Side-chain swaps in a minibinder against a pyridoxamine 5'-phosphate oxidase domain protein

The target is a pyridoxamine 5'-phosphate oxidase N-terminal domain-containing protein from Desulfovibrionaceae.

Target sequence: MTDTAQLSSCQELISKQNILVLATQGKDGVHTSLMAYANSADCREIYMVSGKGSQKWQNLLQNPQVSLLIDDREGKIPGKRHKIKALTVKGTFSPVASETEIKMITDAIAETAPSIAAVFSGPGNSIIRISLESFQMLNGPQDSFYIEL

Starting binder sequence: GDDLDDFNFENFEYMVFLMEDVFDMIKEYKDEFKKIFDSGSMDKFIELVLRTFKEEYDLSEEEEEILKNMMKELTYRKRYKNFIKALRRVLYKR

All structures and outcomes below come from computation, and none is an experimental measurement.

1. The swaps N8→V, F17→L and K85→R leave predicted binding about level with the starting design, which remains the reference. In binder helix 1, F17 lies against target I19, L34 and A36, whereas the smaller leucine reaches only I19. R85 keeps the positive charge and the salt bridge to target D107, position 8 stays marginal, and binder R79 loses its hydrogen bond to target S121. These losses appear tolerable in this combination.

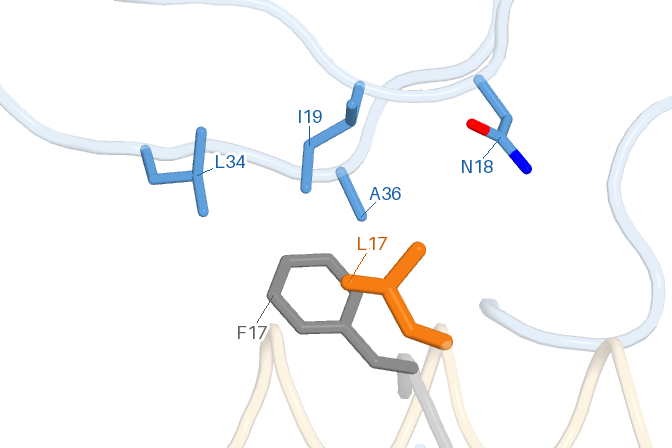
F17→L beside target N18, I19, L34 and A36, with the old side chain gray, the new one orange and target residues blue. In every panel, a dashed line is a polar contact in that particular model; a bond that most other predictions lack is treated as absent in the text.

2. The binder bearing N8→Y, F9→T, M19→K and N82→A is predicted to fall far short of the reference, with no reliable binding mode. In the reference, M19 rests on target S115, and N82 in helix 5 hydrogen-bonds to the target F120 backbone; loop positions 8 and 9 make little contact. A charge at 19 or the missing amide at 82 could be responsible.

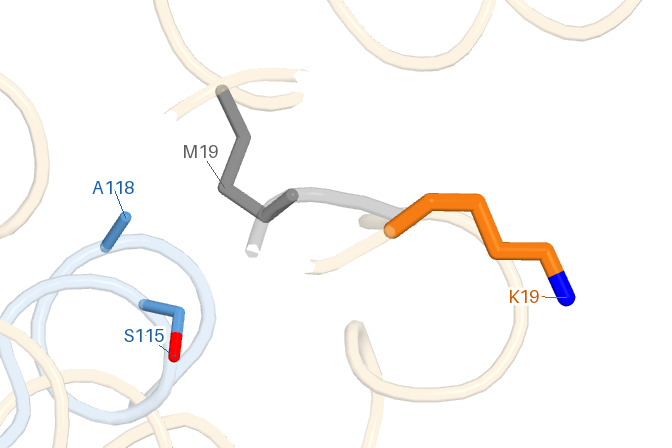
M19→K, overlaid on the earlier design's pose, near target S115 and A118.

3. In the D5→K, L74→I, R89→I variant, predicted recognition of the target is essentially intact, and the reference stands. I89 gives up arginine's salt bridge to target E111 but still touches that residue and A110. I74, in helix 4, adds target A118 to its contact with V119, while position 5 stays unengaged. Gains and losses elsewhere may roughly cancel.

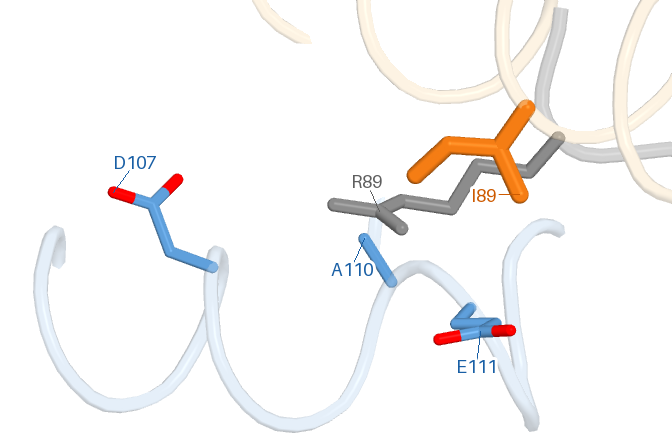
R89→I with target D107, A110 and E111.

4. Relative to the reference, L4→M, F17→G, F23→R and L74→M make a far poorer predicted binder that cannot be placed with confidence. Helix 1 loses two aromatic rings: F17 from the target strands and F23 from target P114, S115 and A118. Glycine also tends to destabilize helices, and arginine brings charge to a largely nonpolar contact, so either could contribute.

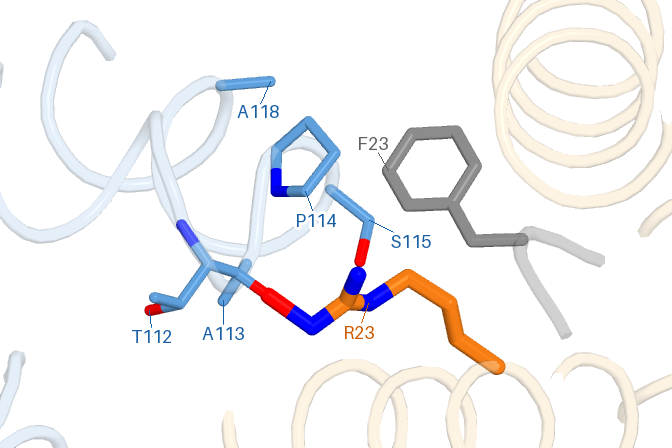
F23→R with target T112, A113, P114, S115 and A118.

5. Upon D21→Y, N82→L and K85→E, the complex is expected to form far less readily, and no dependable pose emerges. D21 has no stable target contact to lose. Leucine, however, cannot reproduce the N82 hydrogen bond to the target F120 backbone, and glutamate at 85 would turn a salt bridge with target D107 into likely repulsion.

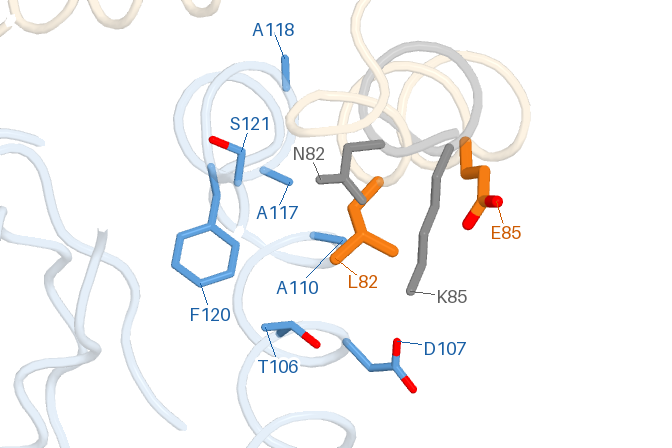
N82→L and K85→E, overlaid on the earlier pose, near target D107, A118, F120 and S121.

6. The swaps are M19→T and N82→F, and the predicted hold on the target is far looser, with the binder's placement uncertain. Threonine shortens the side chain facing target S115 and suits a helix less well. Phenylalanine puts a bulky ring where an amide bonds to the target backbone. Both positions also change in variant 2, so their effects remain entangled.

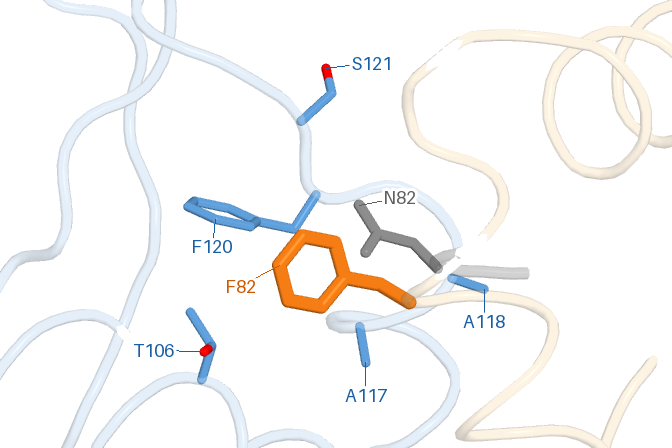
N82→F, overlaid on the earlier pose, near target A117, A118, F120 and S121.

7. With K78→G and A86→V, predicted binding moves sharply upward, and this variant becomes the reference. In helix 5, V86 keeps alanine's contacts with target P114 and A118 and adds A117, plausibly filling spare room. Loop position 78 has no steady contact before or after, but glycine may let the helices settle differently. The pose does shift: binder F12 gains target S50 and G51, and binder K27 bonds to the target E111 backbone, while binder V16 leaves target I116 and V119. Neither swap can be credited alone.

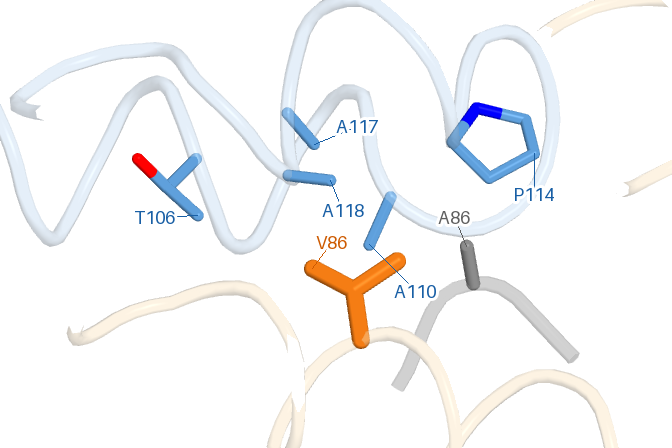
A86→V with target A110, P114, A117 and A118.

8. The binder bearing E13→Q and L74→N is predicted to underperform the new reference by a wide margin and lacks a credible pose. In the reference, E13 touches target M35, hydrogen-bonds to S50 and pairs with K56, whereas L74 only grazes target V119. The cause could be the lost charge or a polar asparagine disturbing helix 4.

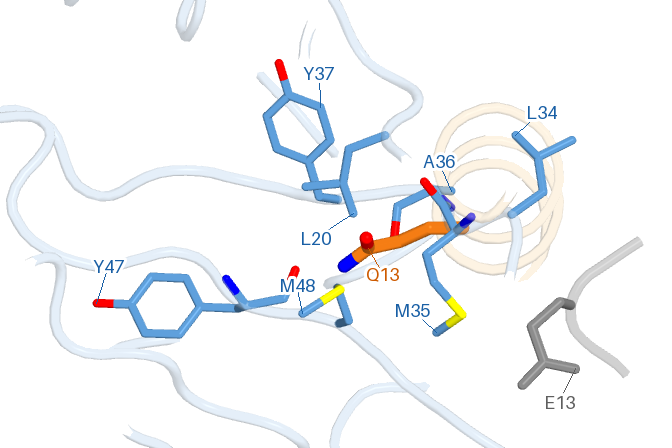
E13→Q, overlaid on the earlier pose, near target L34, M35, A36 and Y37.

9. In the E13→Q, V16→I, R77→G variant, modelled recognition is better, and all three swaps pass into the reference. Q13 still touches target M35 but trades its links to S50 and K56 for hydrogen bonds to the backbone of target A36 and V49, a good use of an amide that both donates and accepts. The larger I16 keeps target A36 and exchanges S115 for the nonpolar I116 and V119. Position 77 has no lasting contact. Since E13→Q is accommodated here, L74→N is the likelier liability in variant 8.

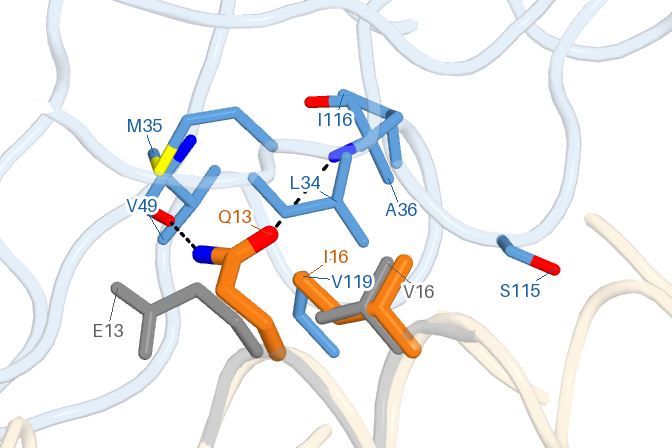
E13→Q and V16→I with target M35, A36, V49, I116 and V119.

10. Relative to the reference, I36→V and N82→L give a much poorer predicted binder with no well-defined pose. Binder I36, in helix 2, has no regular target partner, whereas N82 now touches target A118 and hydrogen-bonds to S121. Losing that polar bond is the simpler explanation, although an effect of V36 on the binder's fold is not excluded.

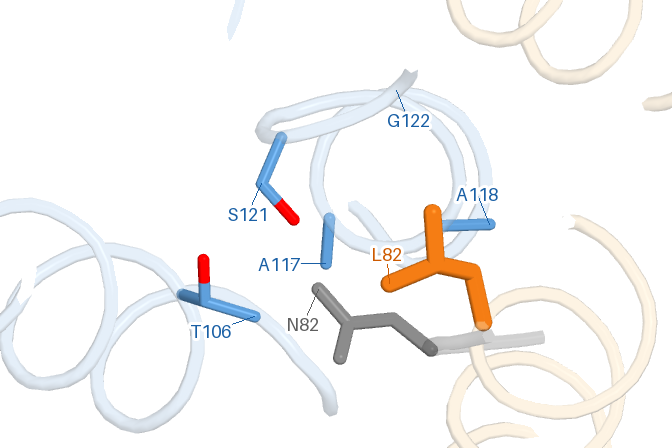
N82→L, overlaid on the earlier pose, near target A117, A118, S121 and G122.

11. Upon R79→A, F83→K, V86→R and K93→R, the complex is predicted to form much less readily, and its geometry is unresolved. In the reference, F83 covers target A118, and V86 meets target P114 and A117. Long, charged side chains probably fit this nonpolar patch badly. The swaps at 79 and 93 may also disturb contacts with target P123 and E111, respectively.

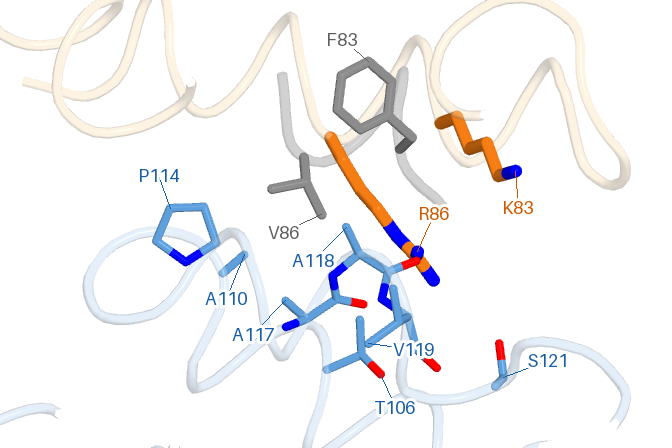
V86→R and F83→K, overlaid on the earlier pose, near target P114, A117 and A118.

12. The swaps are M70→F, L74→N and R79→N, and the computed hold is far looser, without a trustworthy pose. Of the original residues, only R79 consistently meets the target, at P123. M70 and L74 lie in helix 4, so disturbed packing within the binder is possible, but interface contacts alone do not explain so large a drop.

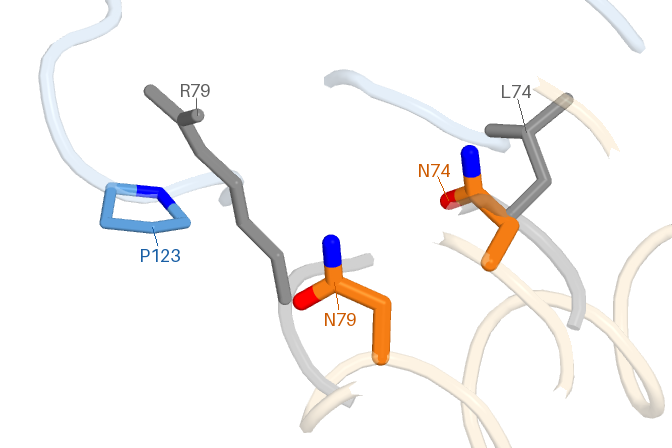
R79→N and L74→N, overlaid on the earlier pose, with target P123.

13. With F17→V, R79→K and N82→K, predicted binding moves downward from the reference. V17 retains target I19 but loses L34 and A36. K79 still touches target P123, and K82 keeps a hydrogen bond to target S121 while losing A118. That bond may be why a pose survives, unlike in the variants with nonpolar residues at 82. Leucine at 17 sheds the same contacts in variant 1 without a net penalty, so their loss may not be the whole cause.

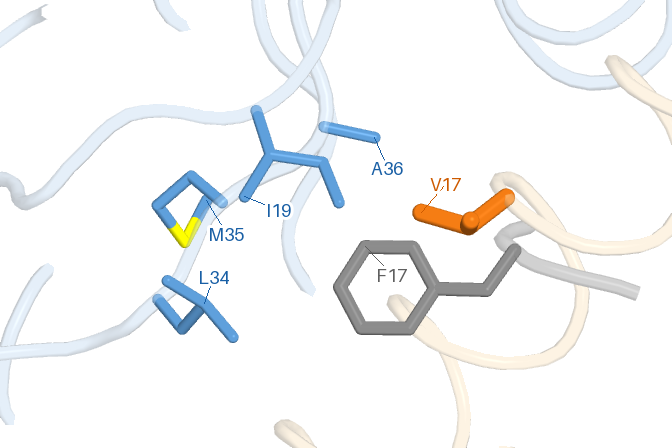
F17→V with target I19, L34, M35 and A36.

14. The binder bearing D3→L and F23→Y is predicted to perform far below the reference. Position 3 stays unengaged, and Y23 meets target P114 and S115 just as phenylalanine does. The losses lie elsewhere: binder K27 and R89 give up their polar links to target E111, and binder Y80 leaves target V119. The added hydroxyl may nudge neighbouring contacts apart, though its effect is not isolated.

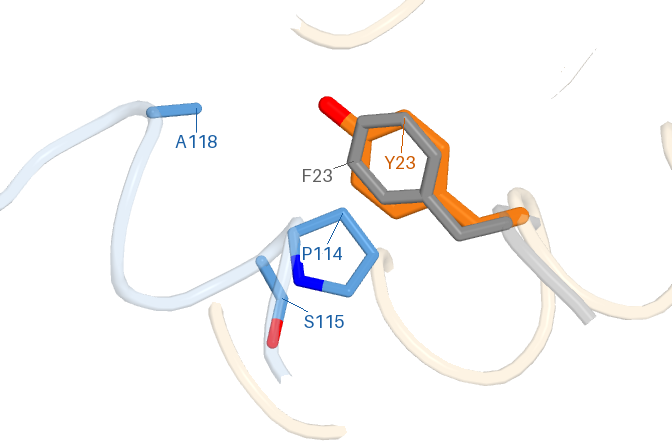
F23→Y with target P114, S115 and A118.

15. In the M19→F, F23→M, Y80→F, K93→Y variant, predicted recognition is far poorer, and no convincing pose is found. All four reference residues touch the target: M19 at S115 and V119, F23 at P114 and S115, Y80 at V119 and G122, and K93 at E111. Positions 19 and 23 stay hydrophobic, which suggests that shape matters there or that the polar groups removed at 80 and 93 do.

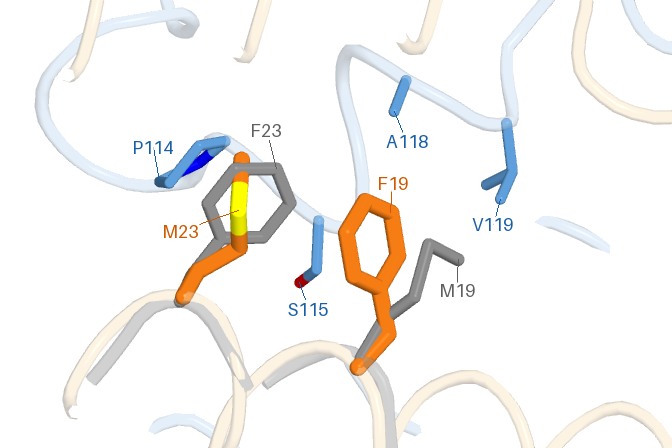
M19→F and F23→M with target P114, S115, A118 and V119.

16. Relative to the reference, L4→E, E20→D, K85→T and K93→H make a better predicted binder, which takes its place. E4 forms a salt bridge with target K56 from a previously idle loop position. The shorter D20 hydrogen-bonds to target S115 instead of N18, and H93 adds a hydrogen bond to its contact with target E111. T85 loses the salt bridge to target D107, but binder R89 takes it up. Better polar pairing across these sites probably underlies the gain.

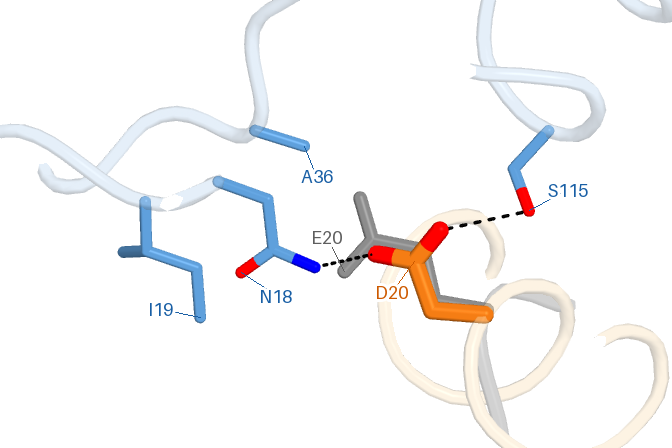
E20→D with target N18, I19, A36 and S115.

17. Upon D2→G, F12→Y, F17→S and K27→R, the complex is expected to form far less readily than the reference's. The small, polar S17 loses target I19, L34 and A36 altogether, and Y12 keeps target V49 and N125 but not V119. R27 preserves the bond to the target E111 backbone, while position 2 remains free. Lost nonpolar packing is a likely cause, although the salt bridge from binder R89 to target E111 also disappears.

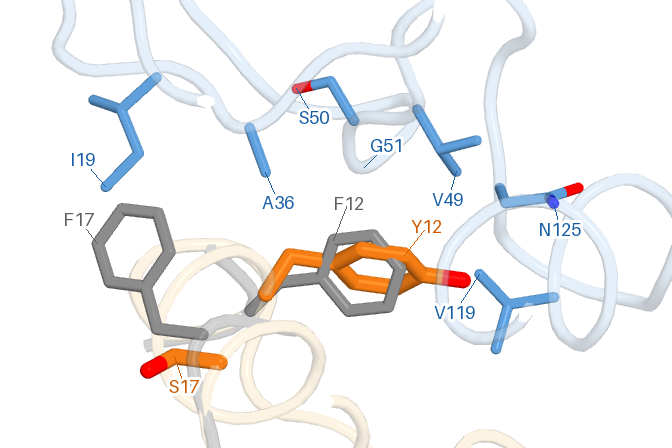
F12→Y and F17→S with target I19, A36, V49, V119 and N125.

18. The swaps are L74→N and R79→N, and the predicted hold is much looser than the reference's, with no settled pose. This repeats the outcome of variant 12 without M70→F. R79 lies against target P123, while L74 has no steady target contact. Every variant carrying N74 loses its pose, hinting that this side chain supports the binder's own structure, though it is never swapped alone.

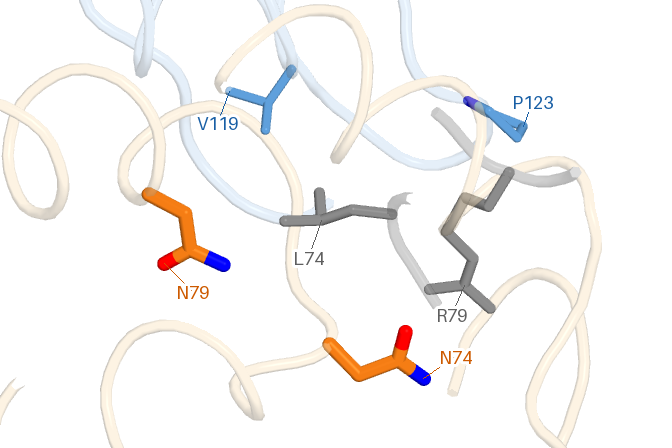
R79→N and L74→N, overlaid on the earlier pose, with target V119 and P123.

The best design overall is variant 16, which has a confidently modelled interface and is predicted to bind far better than the starting design. It carries L4→E, E13→Q, V16→I, E20→D, R77→G, K78→G, K85→T, A86→V and K93→H.

Final binder sequence: GDDEDDFNFENFQYMIFLMDDVFDMIKEYKDEFKKIFDSGSMDKFIELVLRTFKEEYDLSEEEEEILKNMMKELTYGGRYKNFITVLRRVLYHR

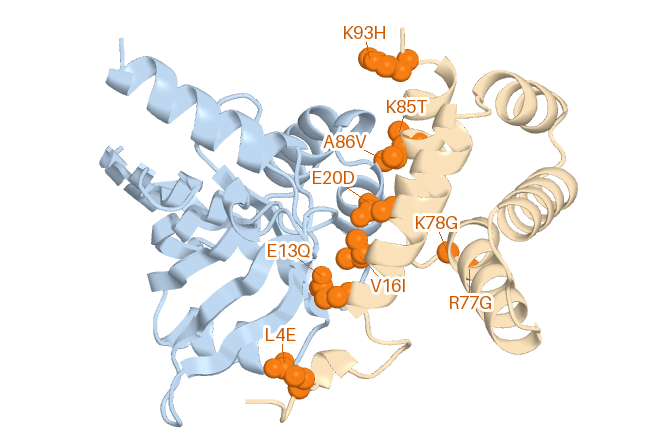
The whole final complex, with the target pale blue, the binder pale orange and side chains that differ from the start as orange spheres.

The predictions favor a binder that fits nonpolar side chains around the target's P114–V119 helix and onto the neighbouring strands. Binder helix 1 supplies phenylalanine at 12 and 17 and isoleucine at 16, which together cover target I19, L34, A36, V49, I116 and V119. Binder M19 and F23 lie along the target helix, and F83, V86 and V90 from helix 5 cover target P114, A117 and A118.

Around this core, they favor matched polar partners: glutamine at binder position 13 for the target strand backbone, asparagine at 82 for target S121, acidic residues at 4 and 20 for target K56 and S115, and K27, R89 and H93 for the target's acidic D107–E111 stretch. Glycines at 77 and 78 accompany gains without steady target contact.

The predictions disfavor nonpolar residues at binder position 82, very small or polar ones at 17, positive charge at 19, 23, 83 or 86, tyrosine in place of F12 or F23, and asparagine at 74. Because every variant combines swaps, each of these single-position preferences remains an inference.